# Exploring a nanobody interface with a family I36 peptidase inhibitor

Our target was a family I36 peptidase inhibitor from Streptomycetaceae.

Target sequence: MRYRTVASYAPAAAALLVLAMPTGTAQAATGTFFYHEQPGDLERSLTNPADNTCFNLGNGGGRISNQTNRVANVYFQSNCSGGIFGFFNPGDNGTLPEYHSVRFTEFPP

Starting nanobody, numbered sequentially rather than by an antibody scheme: QVQLVESGGGLVQAGGSLRLSCAASGFTSRIIIMAWFRRAPGKEREFVAAIQVINGEAFYTDSVKGRFTISRDHAKNTVSLQMNSLRPEDTAVYYCAALGKDYRRRENDVYWGQGTRVTVSA

Modelled complex:
Amino acid sequence: MRYRTVASYAPAAAALLVLAMPTGTAQAATGTFFYHEQPGDLERSLTNPADNTCFNLGNGGGRISNQTNRVANVYFQSNCSGGIFGFFNPGDNGTLPEYHSVRFTEFPP
Amino acid sequence: QVQLVESGGGLVQAGGSLRLSCAASGFTSRIIIMAWFRRAPGKEREFVAAIQVINGEAFYTDSVKGRFTISRDHAKNTVSLQMNSLRPEDTAVYYCAALGKDYRRRENDVYWGQGTRVTVSA
């Protein structure tokens, strides 16, 4: 039974595919990020938001509760511009007067 | 007791300059950001400028970019706002704000000063 020389190459090819795995895995936070919009103190949320992606929050202002497993980096302006107004570790809360966007990261800034 | 005290407001002609200052005291939480907001008559408070305490990175609302400069005096826990090329629409009460982070309580708290009035006449 001399068939298995091709099988030796197949495991090597599979090992090459493992080595080619992406170094930057697209991941998402698990859990929910709660925020509020003004006027009216309207509660809003983002569920399982994608990592390193900028989410616009509209006219954000008021209570934030980061119930995700990621750091929420909250910005003064839309499109994650205008500087980070606060960073919220997993489980962090707080009240910010104005914010317009958020990006989720594994580590604080 | 946490205190933020603004100074440097006043009356100035359009095209003139003012320098606002804000001294922070009494913080037991870690200050991570200091910022300026303003409220014009009949309007809601709006963001003007902020500086991150650790790295000195500064950010501005578009209408003040190139005219206003926020800076921090590392030694005095003080933030300043240099306002150049002032316009009548810059007329407002300017508020200092500080973001304190309490890692044990898992809370980010914002503290406000009393405000300092800036009037820019035509």
């Amino acid at each position: 039974m001399r068939y298995r020389t091709v099988a030796s190459y197949a495991p090597a090819a599979a090992a090459l595919l493992v080595l080619a795995m992406p170094t930057g895995t697209a991941q998402a936070a698990t859990g929910t990020f709660f925020y509020h919009e003004q006027p009216g103190d309207l509660e809003r949320s983002l569920t399982n938001p994608a990592d390193n992606t900028c989410f616009n929050l509209g006219n954000g202002g008021g209570r934030i509760s980061n119930q995700t497993n990621r750091v929420a980096n909250v910005y003064f302006q839309s499109n994650c511009s205008g500087g980070i107004f606060g960073f919220f570790n997993p489980g962090d809360n707080g009240t910010l007067p104005e914010y317009h966007s958020v990006r989720f990261t594994e580590f604080p800034p | 007791q946490v205190q933020l005290v603004e100074s440097g407001g006043g009356l100035v002609q359009a095209g003139g300059s003012l320098r606002l200052s804000c001294a922070a005291s009494g913080f037991t939480s870690r200050i991570i950001i200091m910022a300026w907001f303003r409220r014009a008559p009949g309007k809601e408070r709006e963001f003007v400028a902020a500086i991150q305490v650790i790295n000195g990175e500064a950010f501005y609302t578009d209408s003040v970019k190139g005219r206003f400069t926020i800076s921090r005096d590392h030694a005095k826990n003080t933030v300043s706002l240099q306002m150049n090329s002032l316009r009548p629409e810059d007329t407002a009460v300017y508020y200092c704000a500080a973001l304190g982070k309490d890692y044990r309580r898992r809370e980010n708290d914002v503290y406000w000063g009393q405000g300092t009035r800036v009037t820019v006449s035509a």

Every structure and shift in binding here was predicted by computer, and none was measured.

## Arginine 106 to leucine, asparagine 108 to tyrosine

We began in the binder's CDR3 loop, with leucine at 106 and tyrosine at 108. Arg106 had touched the target's Pro90 and Asp92, Asn108 its Phe88, and both had paired backbones with its Asn93. This variant was predicted to bind far worse than the start. No reliable pose emerged, so contacts could not explain why.

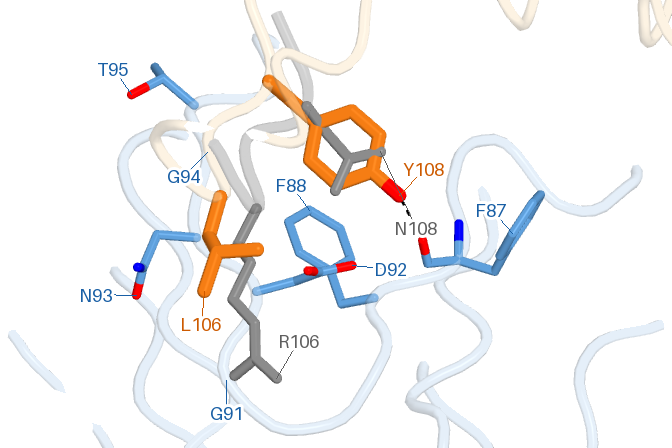
Arginine 106 to leucine and asparagine 108 to tyrosine near target Phe88, Asp92 and Asn93, with old side chains gray, new ones orange and target residues blue. The close-ups each come from a single predicted structure, whose polar contacts are dashed; the description keeps to bonds found in a majority of the models.

## Isoleucine 32 to phenylalanine, isoleucine 33 to valine

In CDR1, phenylalanine and valine replaced isoleucines that had rested on the target's Phe87 and Phe85, respectively. Predicted affinity was higher, and this became the running best. Phe32 covered target Gly86 and Phe87, while Val33 only grazed Ile84 and Phe85. Binder Leu99 also reached target Phe85, and binder Asn108 hydrogen-bonded to target Phe87's backbone. The broad ring may have helped, but neither change was tried alone.

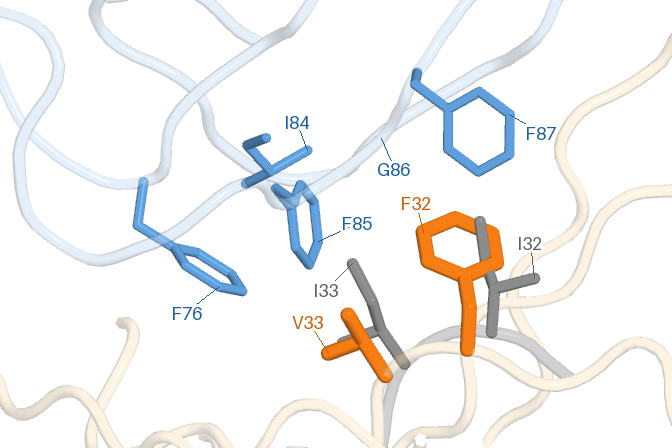
Isoleucine 32 to phenylalanine and isoleucine 33 to valine, beside target Phe85, Gly86 and Phe87.

## Phenylalanine 59 to leucine

Over in CDR2, leucine replaced Phe59, which had lain against the target's Gly82 and Gly83. The change was predicted to weaken binding. Leu59 touched target Phe76 and Gly82 but left Gly83. Glycines leave their backbone exposed, and a flat ring probably covered it better.

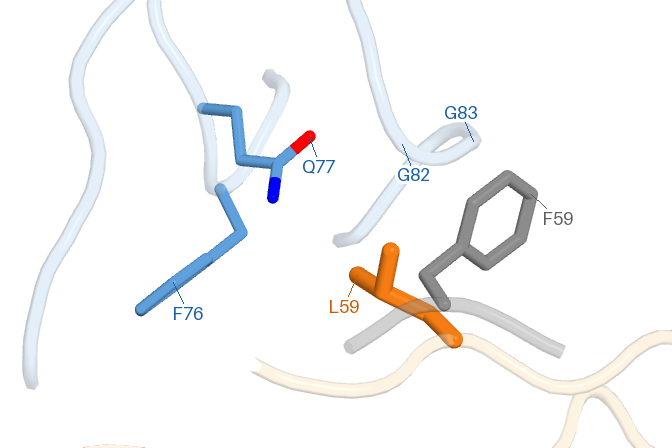
Phenylalanine 59 to leucine, with target Phe76, Gly82 and Gly83.

## Phenylalanine 59 to glutamine

What about polar glutamine over those same glycines? It was predicted to bind worse than the running best. Gln59 contacted target Gly83 and hydrogen-bonded to its backbone, but lost Gly82. Apparently the bond did not repay the lost ring.

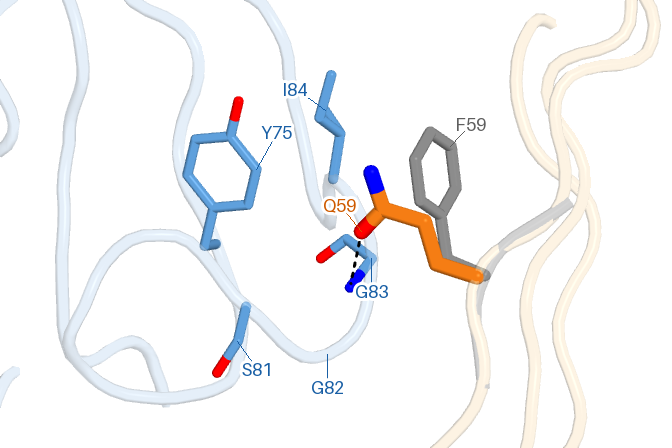
Phenylalanine 59 to glutamine near target Gly82 and Gly83, with the old binder superimposed on the new pose.

## Glutamine 52 to tryptophan, glutamate 107 to alanine

Next came tryptophan at 52 and alanine at 107. Gln52 had hydrogen-bonded to the target's Ile84 backbone; Glu107 had formed a salt bridge with its Arg63, touched Asn93 and bonded to Gly94's backbone. Predicted affinity was far lower. Trp52 met target Ile84, Phe87 and Pro109, while Ala107 merely brushed Asn93. Either change's lost polar contacts could have been responsible.

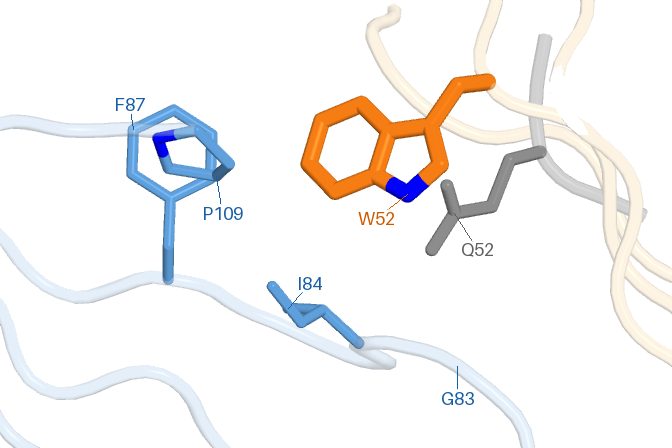
Glutamine 52 to tryptophan, with target Ile84, Phe87 and Pro109.

## Glutamate 107 to alanine

Alanine alone then replaced Glu107, the partner of target Arg63. This was predicted to be strongly deleterious. Only a faint touch on target Asn93 remained, suggesting that glutamate's charge and reach mattered, and that losing them could have accounted for the previous result.

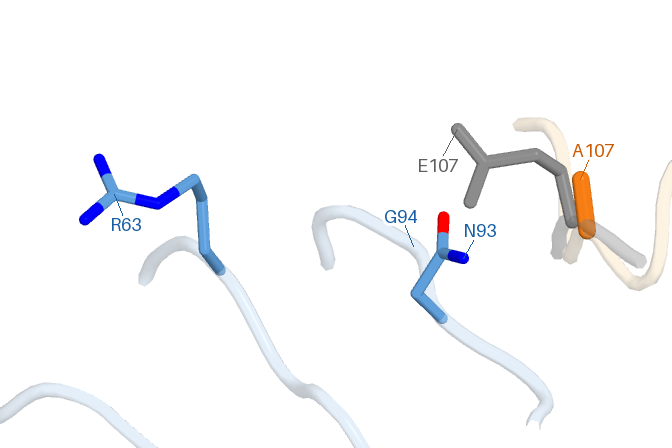
Glutamate 107 to alanine, with target Arg63, Asn93 and Gly94.

## Phenylalanine 59 to leucine, tyrosine 103 to arginine

Leucine again replaced the ring over the target's glycines, while arginine replaced Tyr103, which had skimmed target Phe87 and Asn89. The pair was predicted to bind far worse. Leu59 met target Phe76, Gln77 and Gly82, Arg103 found no lasting partner, and binder Arg106 left target Gly91. Since leucine alone had cost less, Arg103 probably added to the damage.

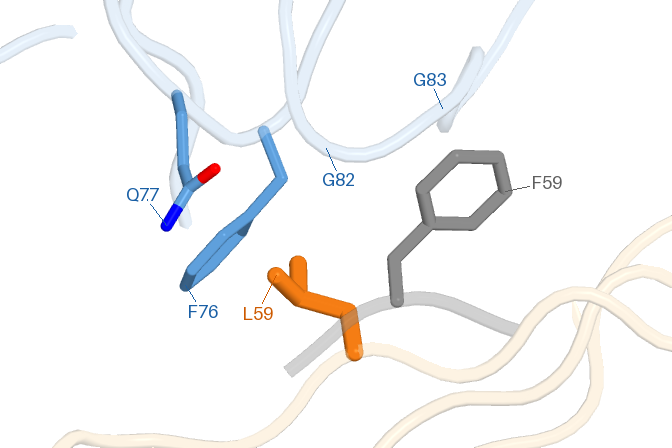
Phenylalanine 59 to leucine, with target Phe76, Gln77 and Gly82.

## Arginine 106 to asparagine

Asparagine took the place of Arg106, which had lain along target Gly91 and Asp92 and paired backbones with Asn93. The change was predicted to destabilize the complex greatly. Asn106 touched and hydrogen-bonded to target Asp92, but the backbone pairing vanished. A long, positive side chain may have suited this acidic spot better.

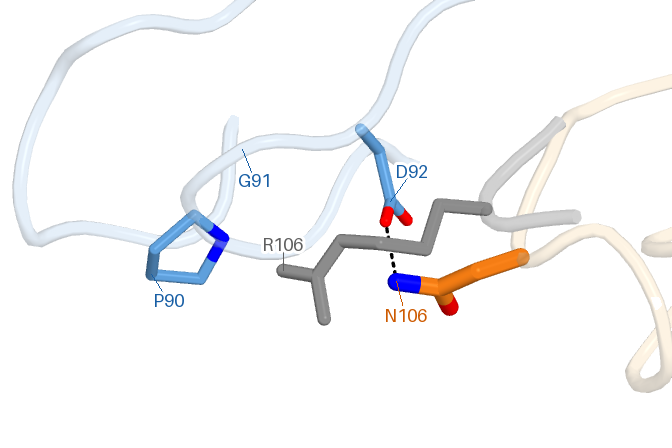
Arginine 106 to asparagine, with target Pro90, Gly91 and Asp92.

## Glutamate 107 to serine

We returned to Glu107 and its salt bridge with target Arg63, this time substituting serine. Predicted affinity was lower, though less drastically than with alanine. Ser107 scarcely reached target Asn93, so the missing bridge was again the likely cost. The contacts did not explain the milder loss.

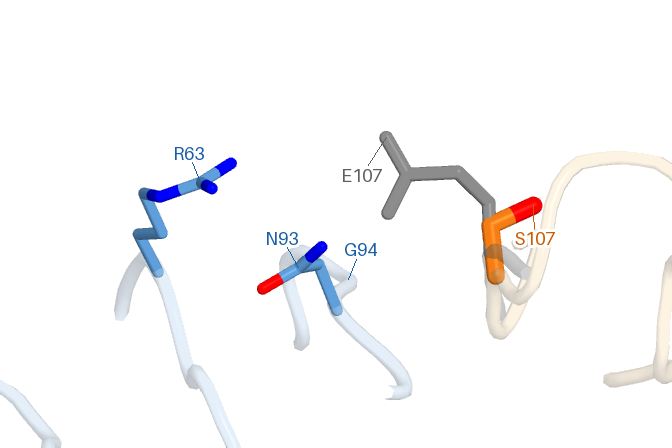
Glutamate 107 to serine, with target Arg63, Asn93 and Gly94.

## Asparagine 108 to tryptophan

Tryptophan then replaced Asn108, which had touched target Phe88 and bonded to the backbones of Phe87 and Asn93. The change was predicted to strengthen binding and joined the running best. Trp108 kept those contacts and spread across target Gly86 and Phe87. Binder Val110 gained target Leu96 and Pro97, although binder Phe32 lost Gly86. The large indole plausibly buried more of this aromatic strand.

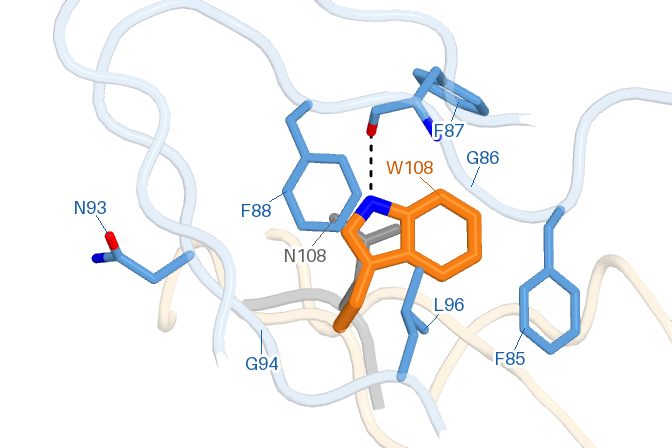
Asparagine 108 to tryptophan, with target Gly86, Phe87, Phe88 and Asn93.

## Arginine 106 to glutamate

Glutamate reversed the charge of Arg106, which by now had a salt bridge to target Asp92 and contacts with Pro90, Gly91 and Asn93. The variant was predicted to bind worse. Glu106 held no consistent contact, perhaps repelled by Asp92. The binder's Tyr60 and Val110 also let go of target Gln77 and Leu96, respectively.

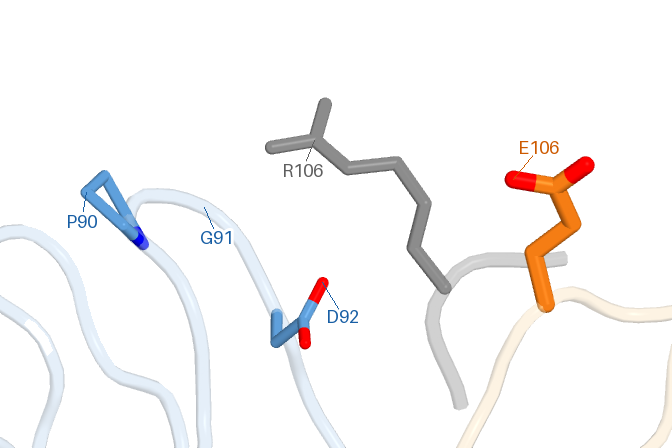
Arginine 106 to glutamate, with target Pro90, Gly91 and Asp92.

## Valine 110 to asparagine

Val110, which had nestled against target Leu96 and Pro97, became asparagine. This was predicted to be deleterious. Asn110 instead hydrogen-bonded to target Thr95's backbone. Packing shifted elsewhere, and the binder's Phe47 and Tyr60 lost backbone bonds to target Glu98 and Gln77. A polar amide was probably a poor match for the greasy patch.

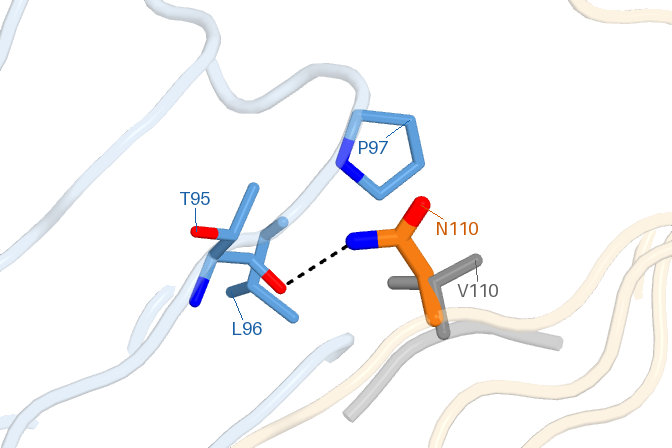
Valine 110 to asparagine, with target Thr95, Leu96 and Pro97.

## Phenylalanine 59 to histidine, glutamate 107 to tryptophan

Here histidine replaced the ring on the target's glycines, and tryptophan replaced the glutamate paired with its Arg63. Predicted affinity was lower. His59 kept the glycine contacts, and Trp107 lay against target Arg63, Asn93 and Gly94 without a salt bridge. Packing may not have made up for charge, though the two changes were not separated.

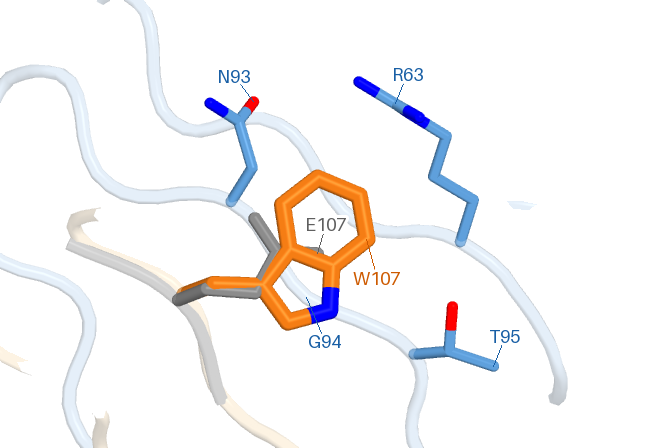
Glutamate 107 to tryptophan, with target Arg63, Asn93 and Gly94.

## Tryptophan 108 to phenylalanine

What happened when phenylalanine replaced Trp108, which had spanned target Gly86 through Phe88? The change was predicted to weaken binding sharply. Phe108 still touched target Phe87 and Phe88 but lost Gly86 and the bond to Phe87's backbone; framework bonds to target Gln77 and Glu98 also disappeared. Tryptophan's size and hydrogen-bond donor likely both counted.

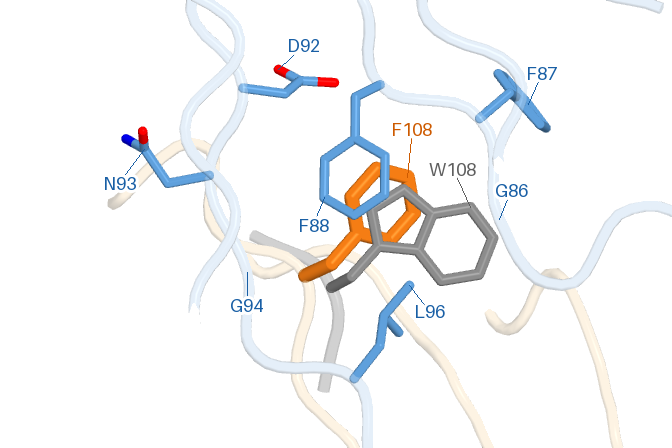
Tryptophan 108 to phenylalanine, with target Gly86, Phe87 and Phe88.

## Arginine 106 to lysine

Lysine was next to replace Arg106, which had contacted the target from Pro90 through Asn93. It was predicted to be beneficial, giving us a new running best. Lys106 kept the packing against target Asp92 and the backbone pairing with Asn93, but lost the salt bridge and the Pro90 and Gly91 contacts. Binder Val110 also left target Pro97. The positive charge survived, but the contacts did not explain the gain.

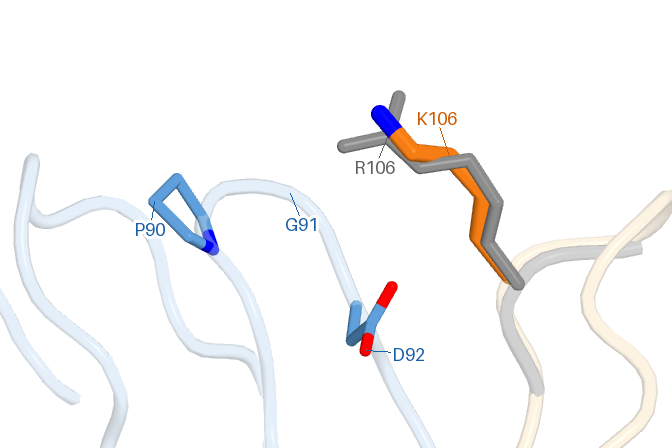
Arginine 106 to lysine, with target Pro90, Gly91 and Asp92.

## Glutamine 52 to phenylalanine

Back in CDR2, phenylalanine replaced Gln52, the hydrogen-bond partner of target Ile84's backbone. This variant was predicted to bind worse. Phe52 never settled against the target, so the change seemingly gave up a polar bond for nothing in return.

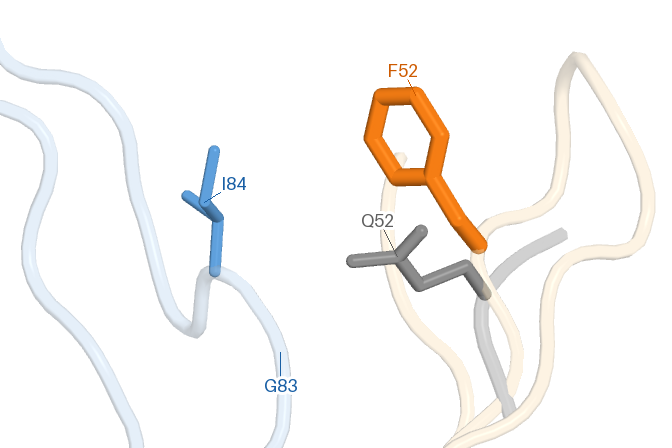
Glutamine 52 to phenylalanine, with target Gly83 and Ile84.

## Valine 110 to histidine

Histidine then replaced Val110, which had rested on target Leu96. Predicted affinity was much lower. His110 touched target Thr95, Leu96 and Pro97, and some neighboring contacts formed, but the binder's Phe37 and Phe47 lost their links to target Pro97 and Glu98. The larger, more polar ring may have nudged the framework away.

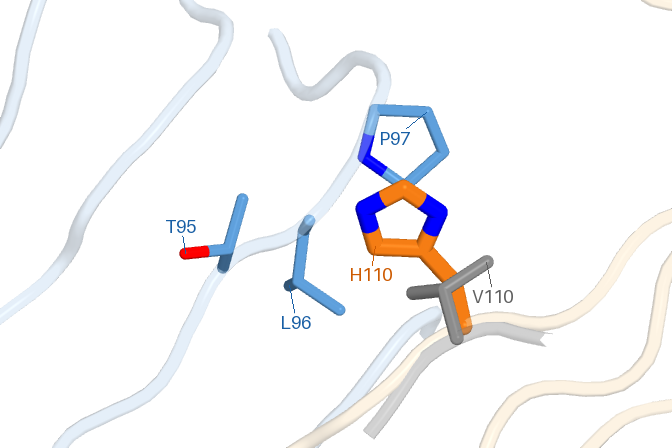
Valine 110 to histidine, with target Thr95, Leu96 and Pro97.

## Lysine 101 to tyrosine, tryptophan 108 to tyrosine

Tyrosines replaced both Lys101 and Trp108. Each old residue had touched target Phe87 and bonded to its backbone; the lysine had also formed a salt bridge with target Asp92, and the tryptophan had covered Gly86 and Phe88. The pair was predicted to destabilize the complex severely. Tyr101 left Phe87 and met Asp92 without a charge, while Tyr108 kept its bonds but missed Gly86. Lost charge, lost coverage or both may have been the cause.

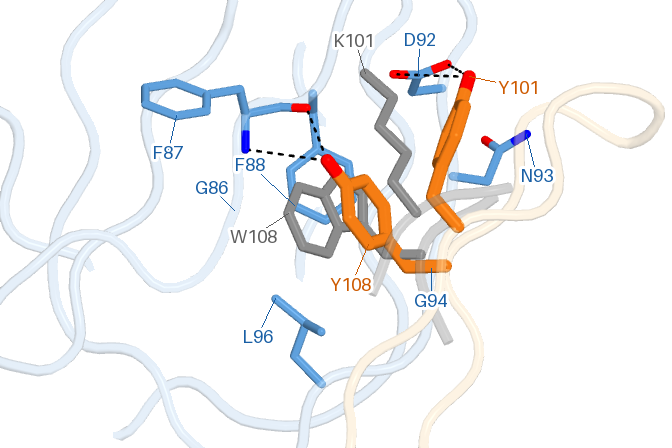
Lysine 101 to tyrosine and tryptophan 108 to tyrosine, near target Gly86, Phe87, Phe88 and Asp92.

## Lysine 101 to arginine

Arginine replaced Lys101, which had linked target Phe87 and Asp92. The change was predicted to be roughly neutral, and the running best kept its lysine. Arg101 retained the Asp92 salt bridge without the Phe87 contacts, suggesting that charge mattered most here.

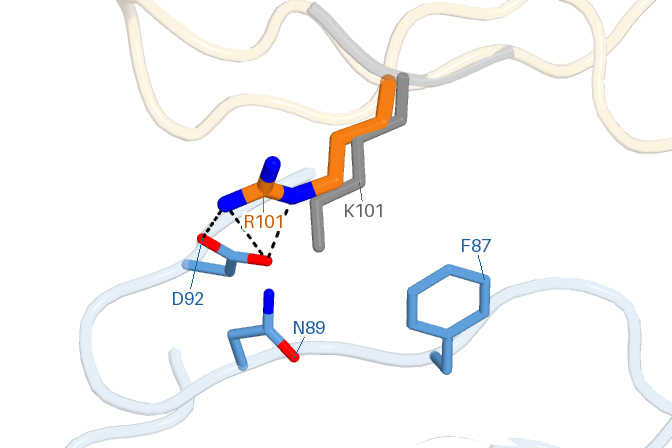
Lysine 101 to arginine, with target Phe87, Asn89 and Asp92.

## What the predictions favored

The overall best design carried isoleucine 32 to phenylalanine, isoleucine 33 to valine, arginine 106 to lysine and asparagine 108 to tryptophan. It was predicted to bind far better than the start, with a confidently modelled interface.

Final sequence: QVQLVESGGGLVQAGGSLRLSCAASGFTSRIFVMAWFRRAPGKEREFVAAIQVINGEAFYTDSVKGRFTISRDHAKNTVSLQMNSLRPEDTAVYYCAALGKDYRRKEWDVYWGQGTRVTVSA

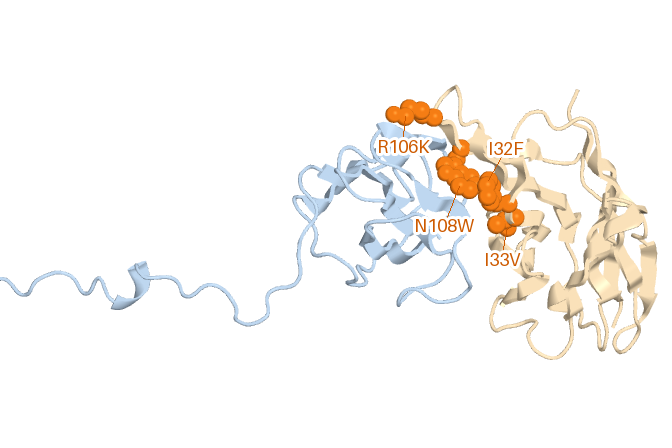
The whole final complex, with the target pale blue, the binder pale orange and side chains that differ from the start as orange spheres.

So what did this target want? The predictions favored broad rings over its glycines and aromatic residues: binder Trp108 across target Gly86 through Phe88, and binder Phe59 on target Gly82 and Gly83. The binder's Phe32 and Val33 were favored as a pair.

Around those rings, they favored matched charges, with binder Glu107 facing target Arg63 and positive side chains near target Asp92: lysine or arginine at binder position 101, and preferably lysine at 106. They also favored binder Gln52 bonding to target Ile84, and small, nonpolar Val110 against target Leu96. The framework's Phe37, Phe47, Tyr60 and Trp112 made contacts too, but were never varied.

The binder changes to avoid, by these predictions, were asparagine or glutamate at 106, removing the acid at 107, shrinking the ring at 108, losing the ring at 59, phenylalanine at 52 and polar side chains at 110.